Mutating a nanobody against a DUF1828 protein

The target is a DUF1828 domain-containing protein from the Bacteroidota/Chlorobiota group, possibly a single domain of it: MKSKASWVELYRNKKGVIYQCENTHKFIVEFGGTTTFFTFQQFKDFGRVIAQINLNVMLERIERAFDVEIIYLPQNDQIYQLEVCEVYYLKDLLAGAKAFLELNSLLHELAISAFETENCSIA

The starting nanobody, numbered sequentially along its chain, is: QVQLQESGGGLVQAGGSLRLSCAASGSFLIRLNSGWYRQAPGKEREQVAGILSNGRTYYADSVKGRFTISRDNDTVYLQMNSLKPEDTAVYYCAAYFYDVSRGGEKSDYWGQGTQVTVSS

Backbone model:
């Protein structure tokens, strides 16, 4: 609840921030005044759904006055009501967090490979 | 599961009024993003009116000023005034949202439809 000291920031933008808790490994998404806690699988599923929202379709619906998407997260007891701008920033937020995790994994692999290369046996 | 039930359709003379109701069984989700659609014979289904969770409404140009969408906690209404023969159609209530737990595709929930017939 007040354990932000154990939360590692993965990515931040104008509308929100994503952390991962060091102790529980859960992901924390703070966006638009809402905070949602995700397991790794729930975070992946959430990211997939947000990535699939077609912004061009939303923009084309402006003439029909439907400019929000409703995202229902029953396992997290959460509902997001997202305008086009919010969808844009949430896509960016989730993509940035994913890129951060992937970069850290790649740097770990490179550091291990560099160590192995530098320690090649000297015959 | 969300199940939608329309009521209030029927036969009415031109210039008359009808009030359609849409009740959802077992779900608060109808209040989040819902609307009324209609389909006349030989035509594509069209959105007539919509109401969002924040209360914002939409109306098709052909019904502006004559139709009013509203809701309470568990029912969405369409008040149809000054009805014209061209309003004759099957009217459907719909609610739609993305459900992350069900694979993440946008889910559309539809009622069975209620016939509105406007005689000249």
């Amino acid at each position: 609840m007040k354990s932000k000291a154990s939360w590692v920031e993965l990515y931040r933008n104008k509308k929100g921030v994503i952390y991962q808790c060091e102790n529980t490994h859960k992901f924390i998404v703070e966006f638009g005044g809402t905070t949602t806690f995700f397991t790794f699988q729930q975070f992946k599923d959430f990211g997939r759904v947000i990535a699939q929202i077609n912004l061009n379709v939303m923009l084309e619906r402006i003439e029909r006055a439907f400019d929000v998407e409703i995202i229902y997260l029953p396992q997290n007891d959460q509902i997001y009501q997202l305008e086009v701008c919010e969808v844009y920033y949430l896509k960016d937020l989730l993509a940035g967090a994913k890129a951060f995790l992937e970069l850290n994994s790649l740097l770990h692999e490179l550091a291990i490979s560099a160590f192995e290369t530098e320690n090649c046996s000297i015959a | 599961q969300v199940q939608l039930q329309e009521s209030g359709g029927g036969l009415v003379q031109a210039g008359g009024s009808l009030r359609l109701s849409c009740a959802a069984s077992g779900s608060f989700l109808i209040r989040l993003n819902s609307g009324w659609y209609r389909q006349a014979p030989g035509k594509e289904r069209e959105q007539v009116a919509g109401i969002l969770s924040n209360g914002r409404t939409y109306y098709a140009d052909s019904v502006k000023g004559r139709f009013t969408i509203s809701r309470d906690n568990d029912t969405v209404y369409l008040q149809m005034n000054s009805l014209k023969p061209e309003d004759t159609a099957v009217y459907y209530c719909a609610a739609y949202f993305y459900d992350v737990s069900r694979g993440g595709e946008k889910s559309d929930y539809w009622g069975q439809g209620t016939q509105v017939t406007v005689s000249s």

All structures here are computed, and each mutation's effect is inferred from a model's score for the interface, not measured.

The first step puts lysine in place of Tyr96 and tyrosine in place of Phe97, both in the binder's CDR3, and is predicted to improve binding. The starting design cannot be placed reliably on the target. Now Tyr97 rests against the target's strand residues Ile70 and Tyr72, good partners for an aromatic ring, while Lys96 grazes Ile70. Neither mutation can be credited alone, and the pair becomes the template, the design on which further mutations are made.

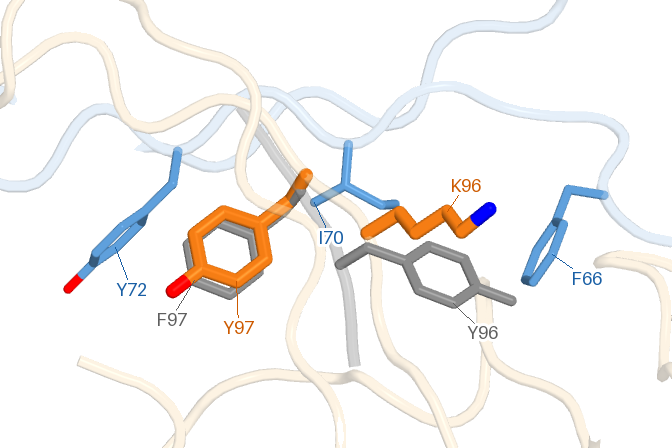
Lys96 and Tyr97 with target Phe66, Ile70 and Tyr72, with old side chains in gray, new ones in orange and target residues in blue. Throughout, dashed lines are the polar contacts of just the one model drawn; only those that persist from model to model count as bonds in the text.

With serine in place of Phe28, in CDR1, the design is predicted to bind worse. The phenylalanine lies against the target's Tyr72 and Ile79, whereas serine finds no lasting partner. Binder Ser101 gains contact with target Gln75, but this apparently cannot make up for the lost hydrophobic cover. Phe28 stays.

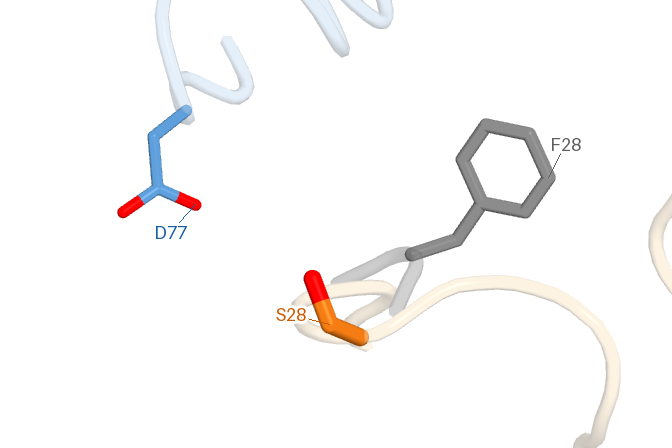
Serine in place of Phe28 with target Asp77, the old binder overlaid on the new pose.

Leucine in place of Tyr98, in CDR3, makes a far poorer predicted binder. Tyr98 nestles among the target's Val49, Ile53, Glu69 and Ile71, and its backbone hydrogen-bonds to the backbones of Ile70 and Tyr72, as in paired beta strands. With leucine, the model finds no dependable arrangement. Leucine could make the same backbone bonds, so the large ring is probably what holds this segment in place.

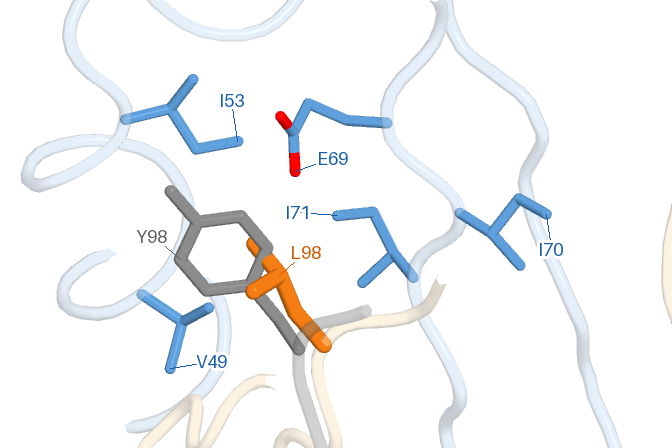
Leucine in place of Tyr98, with target Val49, Ile53, Glu69, Ile70 and Ile71.

Tryptophan in place of Gly103 and valine in place of Gly104, both in CDR3, are predicted to impair binding greatly. The glycines skim a target helix, the first at Arg48 and the second at Val49 and Gln52, and the mutant has no reliable placement. Bulky side chains may lack room here, or the loop may need glycine's unusual backbone freedom.

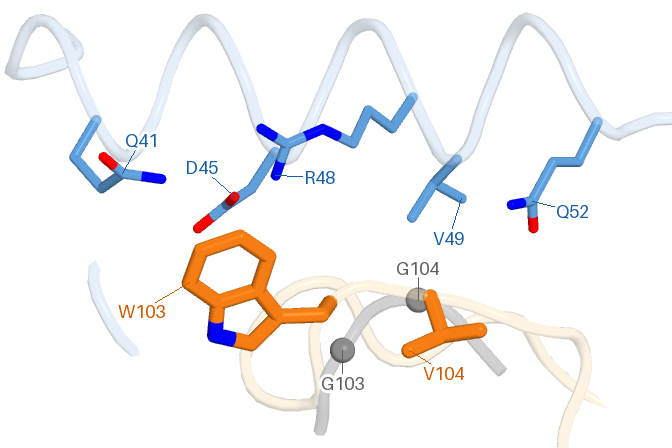
Trp103 and Val104 replacing the glycines, with target Gln41, Asp45, Arg48, Val49 and Gln52.

Threonine in place of Asn33, in CDR1, is far superior by the score and joins the template. Asparagine sits against target Ile70, while threonine only brushes Ile70 and Gln81, so direct contact does not explain the gain. Nearby, binder Leu29 and Leu32 now meet target Tyr72 and binder Phe28 reaches Gln78, although binder Leu52 leaves Ala65 and Asp67. The branched threonine may shape CDR1 so that its hydrophobic residues sit better.

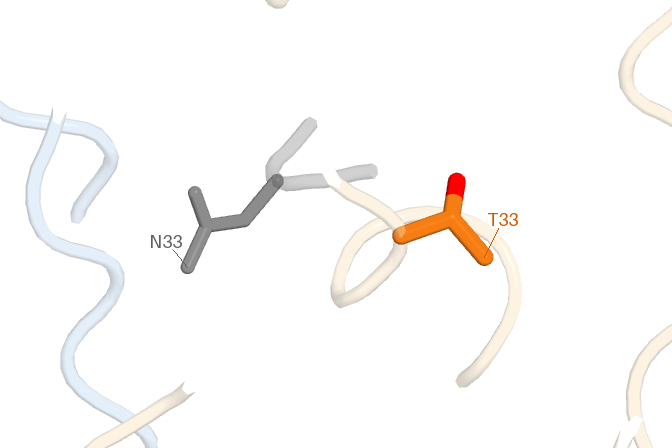
Threonine in place of Asn33, with the old binder overlaid on the new pose and no target residue near enough to draw.

Methionine in place of Leu32, also in CDR1, is predicted to bind far worse. It keeps leucine's contacts with the target's Tyr72 and Ile79 and adds Ile70. Around it, binder Phe28 trades Gln78 for Tyr72, Leu29 loses Tyr72, and framework Gln47 meets target Phe66. The longer, more flexible chain may unsettle the CDR1 cluster, a reminder that touching more residues need not mean fitting better.

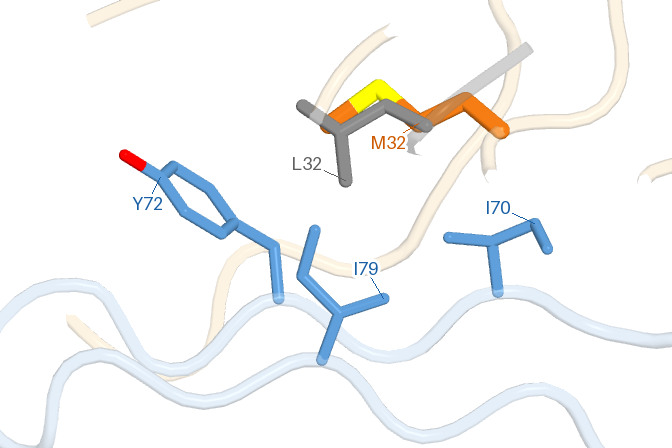
Methionine in place of Leu32, with target Ile70, Tyr72 and Ile79.

Glutamine in place of Ser101, in CDR3, leaves predicted binding about the same. Both side chains lie against the target's Pro74 and Gln75, suggesting that the extra length finds nothing useful. The backbone hydrogen bond from binder Gly104 to target Gln52 disappears without evident cost. The template keeps serine.

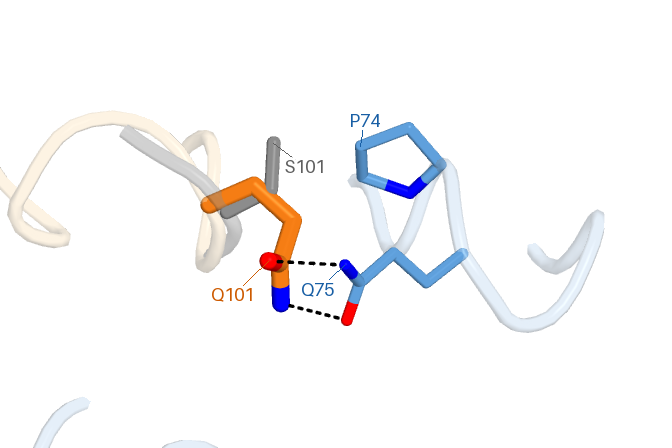
Glutamine in place of Ser101, with target Pro74 and Gln75.

The next step combines methionine in place of Leu32 with valine in place of Thr33, and is inferior by the score. Met32 still meets the target's Tyr72 and Ile79, but Val33 loses threonine's light contacts. Binder Arg31 gains a salt bridge to target Asp77, while Phe28 exchanges Gln78 and Ile79 for Tyr72, and Leu29 again loses Tyr72. The drop is smaller than with methionine alone, so valine is not evidently to blame. Neither mutation is kept.

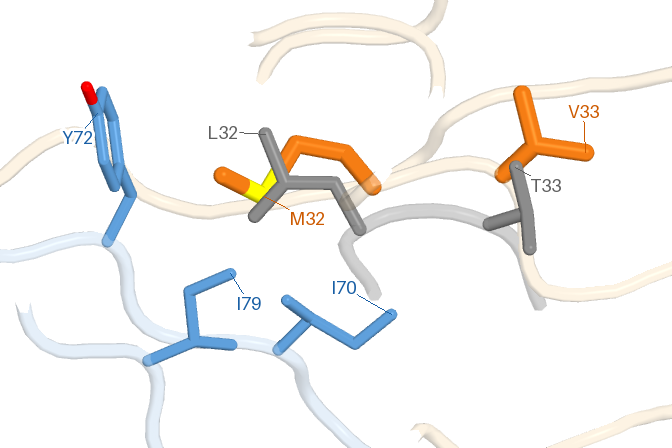
Met32 and Val33 replacing leucine and threonine, with target Ile70, Tyr72 and Ile79.

Asparagine in place of Tyr58, in CDR2, together with isoleucine in place of Ser101, gives a much poorer predicted binder. Asn58 keeps tyrosine's contacts with the target loop at Ala65 and Phe66 and adds a hydrogen bond to the Ala65 backbone. Ile101 has the same neighbors as serine, while binder Phe28 loses Gln78 and Gly104 loses its bond to Gln52. Since position 101 tolerates glutamine, the missing ring at 58 is a plausible cause, but isoleucine is not tested alone.

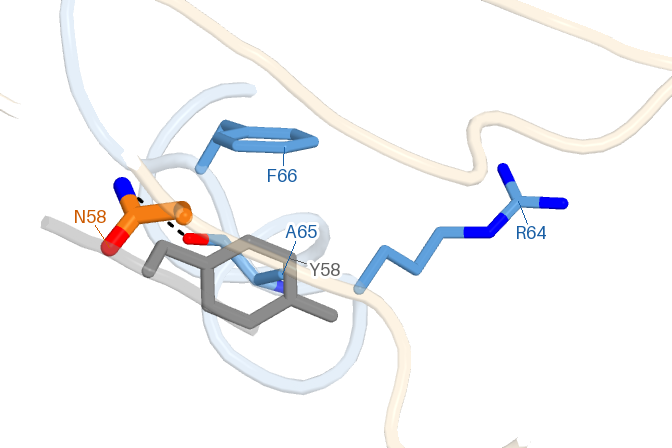
Asparagine in place of Tyr58, with target Arg64, Ala65 and Phe66.

Alanine in place of Ser53, in CDR2, makes no appreciable difference to predicted binding. This position hydrogen-bonds to target Gln81 through its backbone, which alanine does equally well. The serine hydroxyl thus seems dispensable, and the template is unchanged.

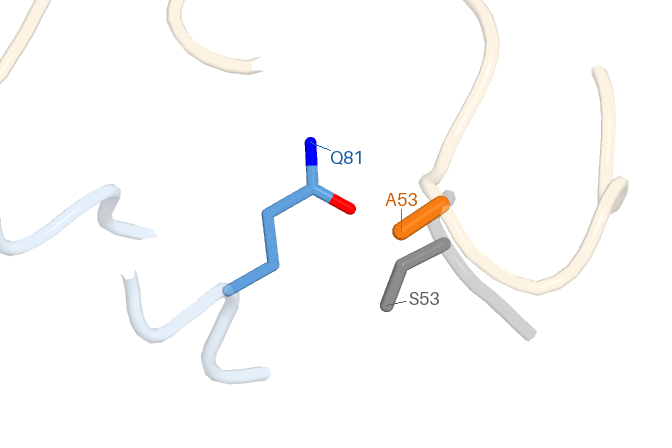
Alanine in place of Ser53, with target Gln81.

Phenylalanine in place of Tyr97 and glutamate in place of Lys106, both in CDR3, are predicted to impair binding severely. Phe97 keeps the contacts with target Ile70 and Tyr72, though binder Leu29 loses Tyr72. Lys106 forms a salt bridge with target Glu69 despite lying near the positive Arg61, and glutamate replaces that bridge with two neighboring negative charges. Repulsion is the likelier explanation, although the lost tyrosine hydroxyl may also matter.

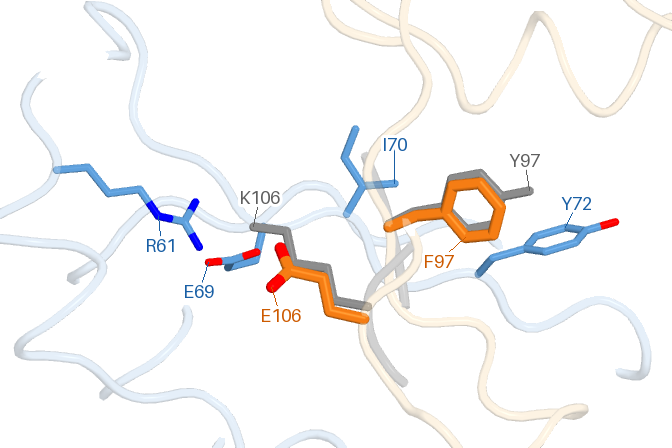
Phe97 and Glu106 replacing tyrosine and lysine, with target Arg61, Glu69, Ile70 and Tyr72.

With phenylalanine in place of Lys96 and proline in place of Lys106, the nanobody is predicted to bind far worse. The model can no longer settle on a complex. Lys96 has only a glancing contact with target Ile70, whereas Lys106 supplies the salt bridge to Glu69. Proline removes that charge and restricts the backbone, but the new ring at 96 could share the blame.

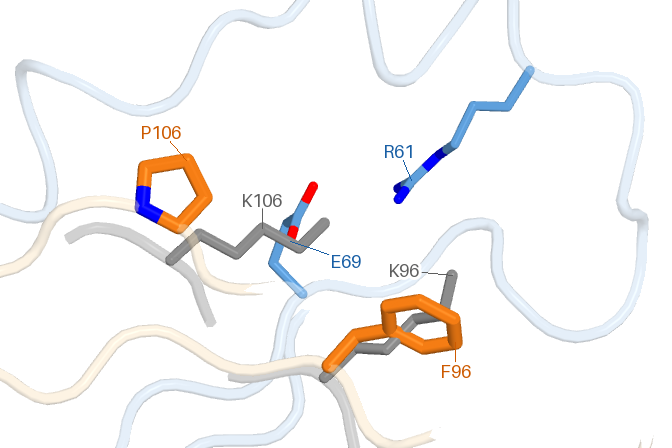
Phe96 and Pro106 replacing the lysines, with target Arg61 and Glu69.

Aspartate in place of Ser53 yields a better predicted binder and is carried into the template. The backbone hydrogen bond to the target's Gln81 persists, and the side chain now also leans against that residue. Given that alanine changes little, the benefit may come from aspartate's greater reach or its charge, though no salt bridge appears.

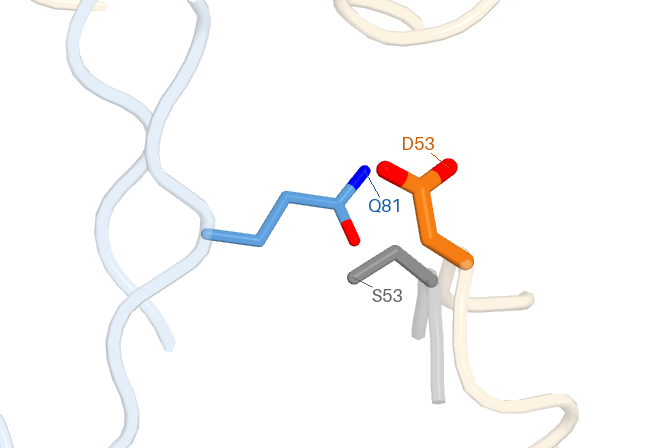
Aspartate in place of Ser53, with target Gln81.

Valine in place of Thr57, in CDR2, is about level with the template by the score. Neither residue holds a consistent contact with the target, and the two are similar in shape. Binder Leu52 and Arg56 pick up contacts with target Glu83 to no clear benefit, and threonine stays.

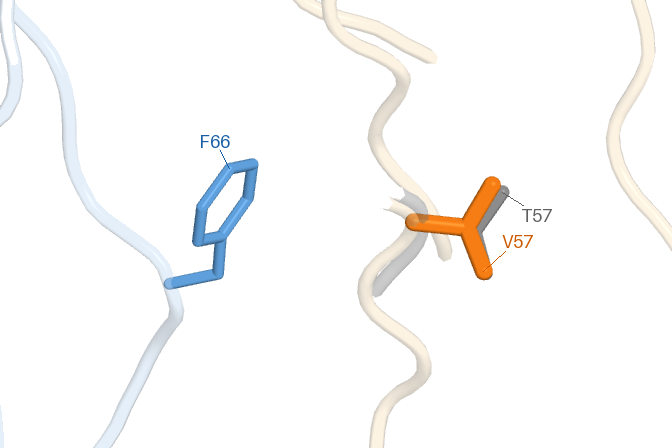
Valine in place of Thr57, with target Phe66.

Leucine in place of Arg31, in CDR1, along with asparagine in place of Asp53, is predicted to impair binding. Arg31 lies against target Ile79, hydrogen-bonds to its backbone, and uses its own backbone to bond with Gln81. Leucine retains only the Ile79 packing, and binder Tyr58 also loses a hydrogen bond to the backbone of target Arg64. Asn53 preserves aspartate's contacts, which points toward the missing arginine without excluding a role for the charge at 53.

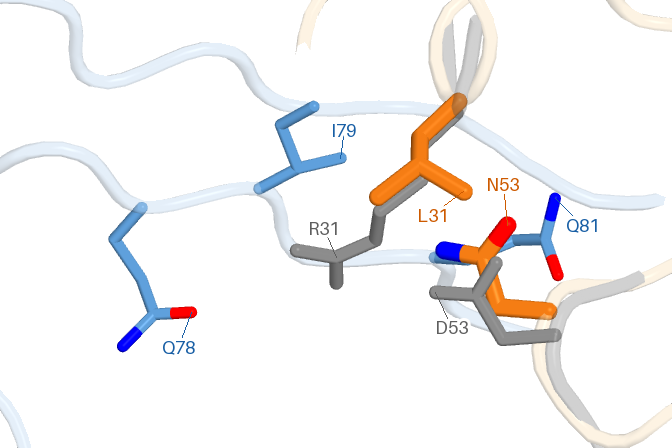
Leu31 and Asn53 replacing arginine and aspartate, with target Gln78, Ile79 and Gln81.

Isoleucine in place of Leu29, in CDR1, and tyrosine in place of Lys96 are far inferior by the score. Ile29 only grazes target Tyr72, where leucine sits snugly, and Tyr96 touches Ile70 as lightly as lysine does. Binder Leu52 loses target Phe66, which Gln47 now meets, and Tyr58 loses its bond to Arg64. These distant changes suggest that the binder has shifted, though either mutation could be responsible.

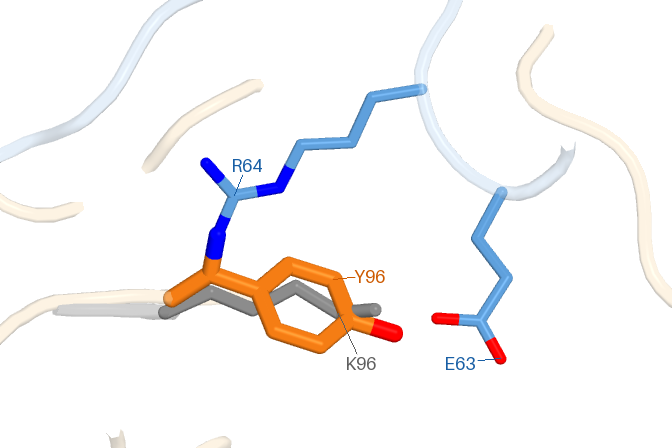
Tyrosine in place of Lys96, with target Glu63 and Arg64.

Methionine in place of both Thr57 and Tyr97 is predicted to bind much worse. Position 57 still has no stable partner, while Met97 keeps target Ile70 but loses Tyr72. The likely cost is the loss of a flat ring spanning both residues, although neither methionine is tested separately.

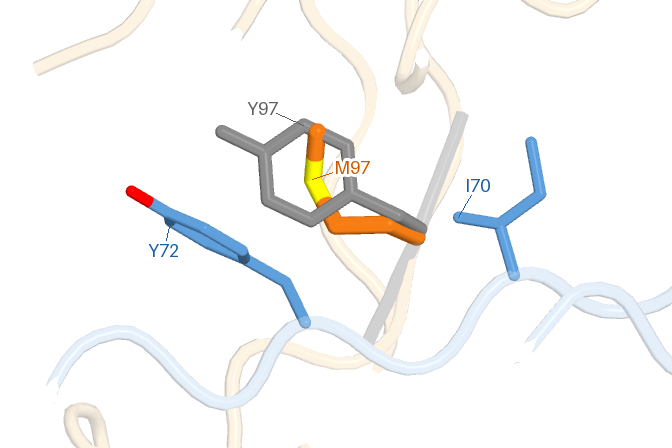
Methionine in place of Tyr97, with target Ile70 and Tyr72.

Phenylalanine in place of Arg31 and valine in place of Tyr98 produce a far poorer predicted binder. Phe31 keeps none of arginine's contacts with the target's Ile79 and Gln81. Val98 just reaches target Tyr72, having lost tyrosine's packing and backbone pairing, and binder Tyr58 loses its bond to Arg64. The result agrees with that for leucine at 98, though both mutations probably contribute.

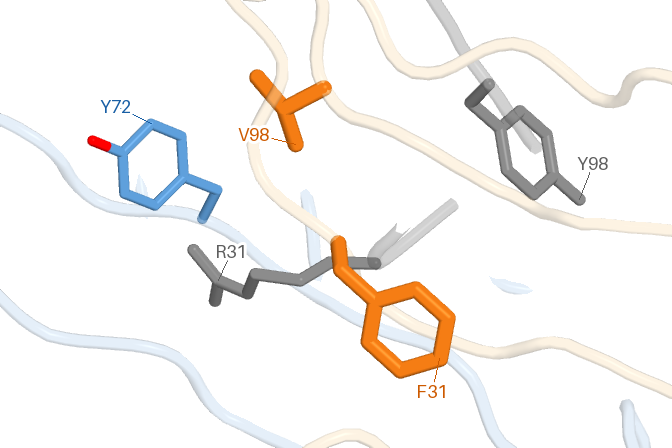
Val98 and Phe31 replacing tyrosine and arginine, with target Tyr72 and the old binder overlaid on the new pose.

The best design overall carries Thr33, Asp53, Lys96 and Tyr97, has a confidently modelled interface, and is predicted to bind far better than the start: QVQLQESGGGLVQAGGSLRLSCAASGSFLIRLTSGWYRQAPGKEREQVAGILDNGRTYYADSVKGRFTISRDNDTVYLQMNSLKPEDTAVYYCAAKYYDVSRGGEKSDYWGQGTQVTVSS

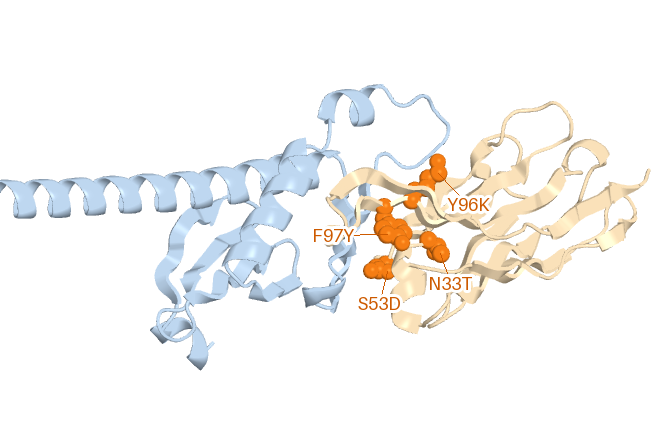
The final complex, with the target pale blue, the binder pale orange and side chains that differ from the start as orange spheres.

The predictions favor a binder whose CDR3 pairs with the target strand at Ile70 and Tyr72. Binder Tyr98 anchors this pairing with its ring among Val49, Ile53, Glu69 and Ile71. Binder Val100, never mutated here, extends the pairing and fits against Asp45, Phe46, Val49 and Leu73. An aromatic ring at 97 suits target Ile70 and Tyr72, and a positive side chain at 106 suits Glu69. Lysine at 96 and glycines at 103 and 104 are best retained, though these are only tested in paired mutations.

In CDR1, the predictions favor hydrophobic cover for the target's Tyr72 and Ile79 from Phe28, Leu29 and Leu32, with threonine at 33 and hydrogen bonds from Arg31. In CDR2, they favor aspartate at 53 beside target Gln81 and probably tyrosine at 58 against Ala65 and Phe66, while binder Arg56 forms a salt bridge with Glu83. Binder positions 57 and 101 tolerate at least modest changes. The clearest things to avoid are smaller aliphatic residues at 98, serine at 28 and methionine at 32. Negative charge facing target Glu69 and bulk at the two CDR3 glycines also appear unfavorable.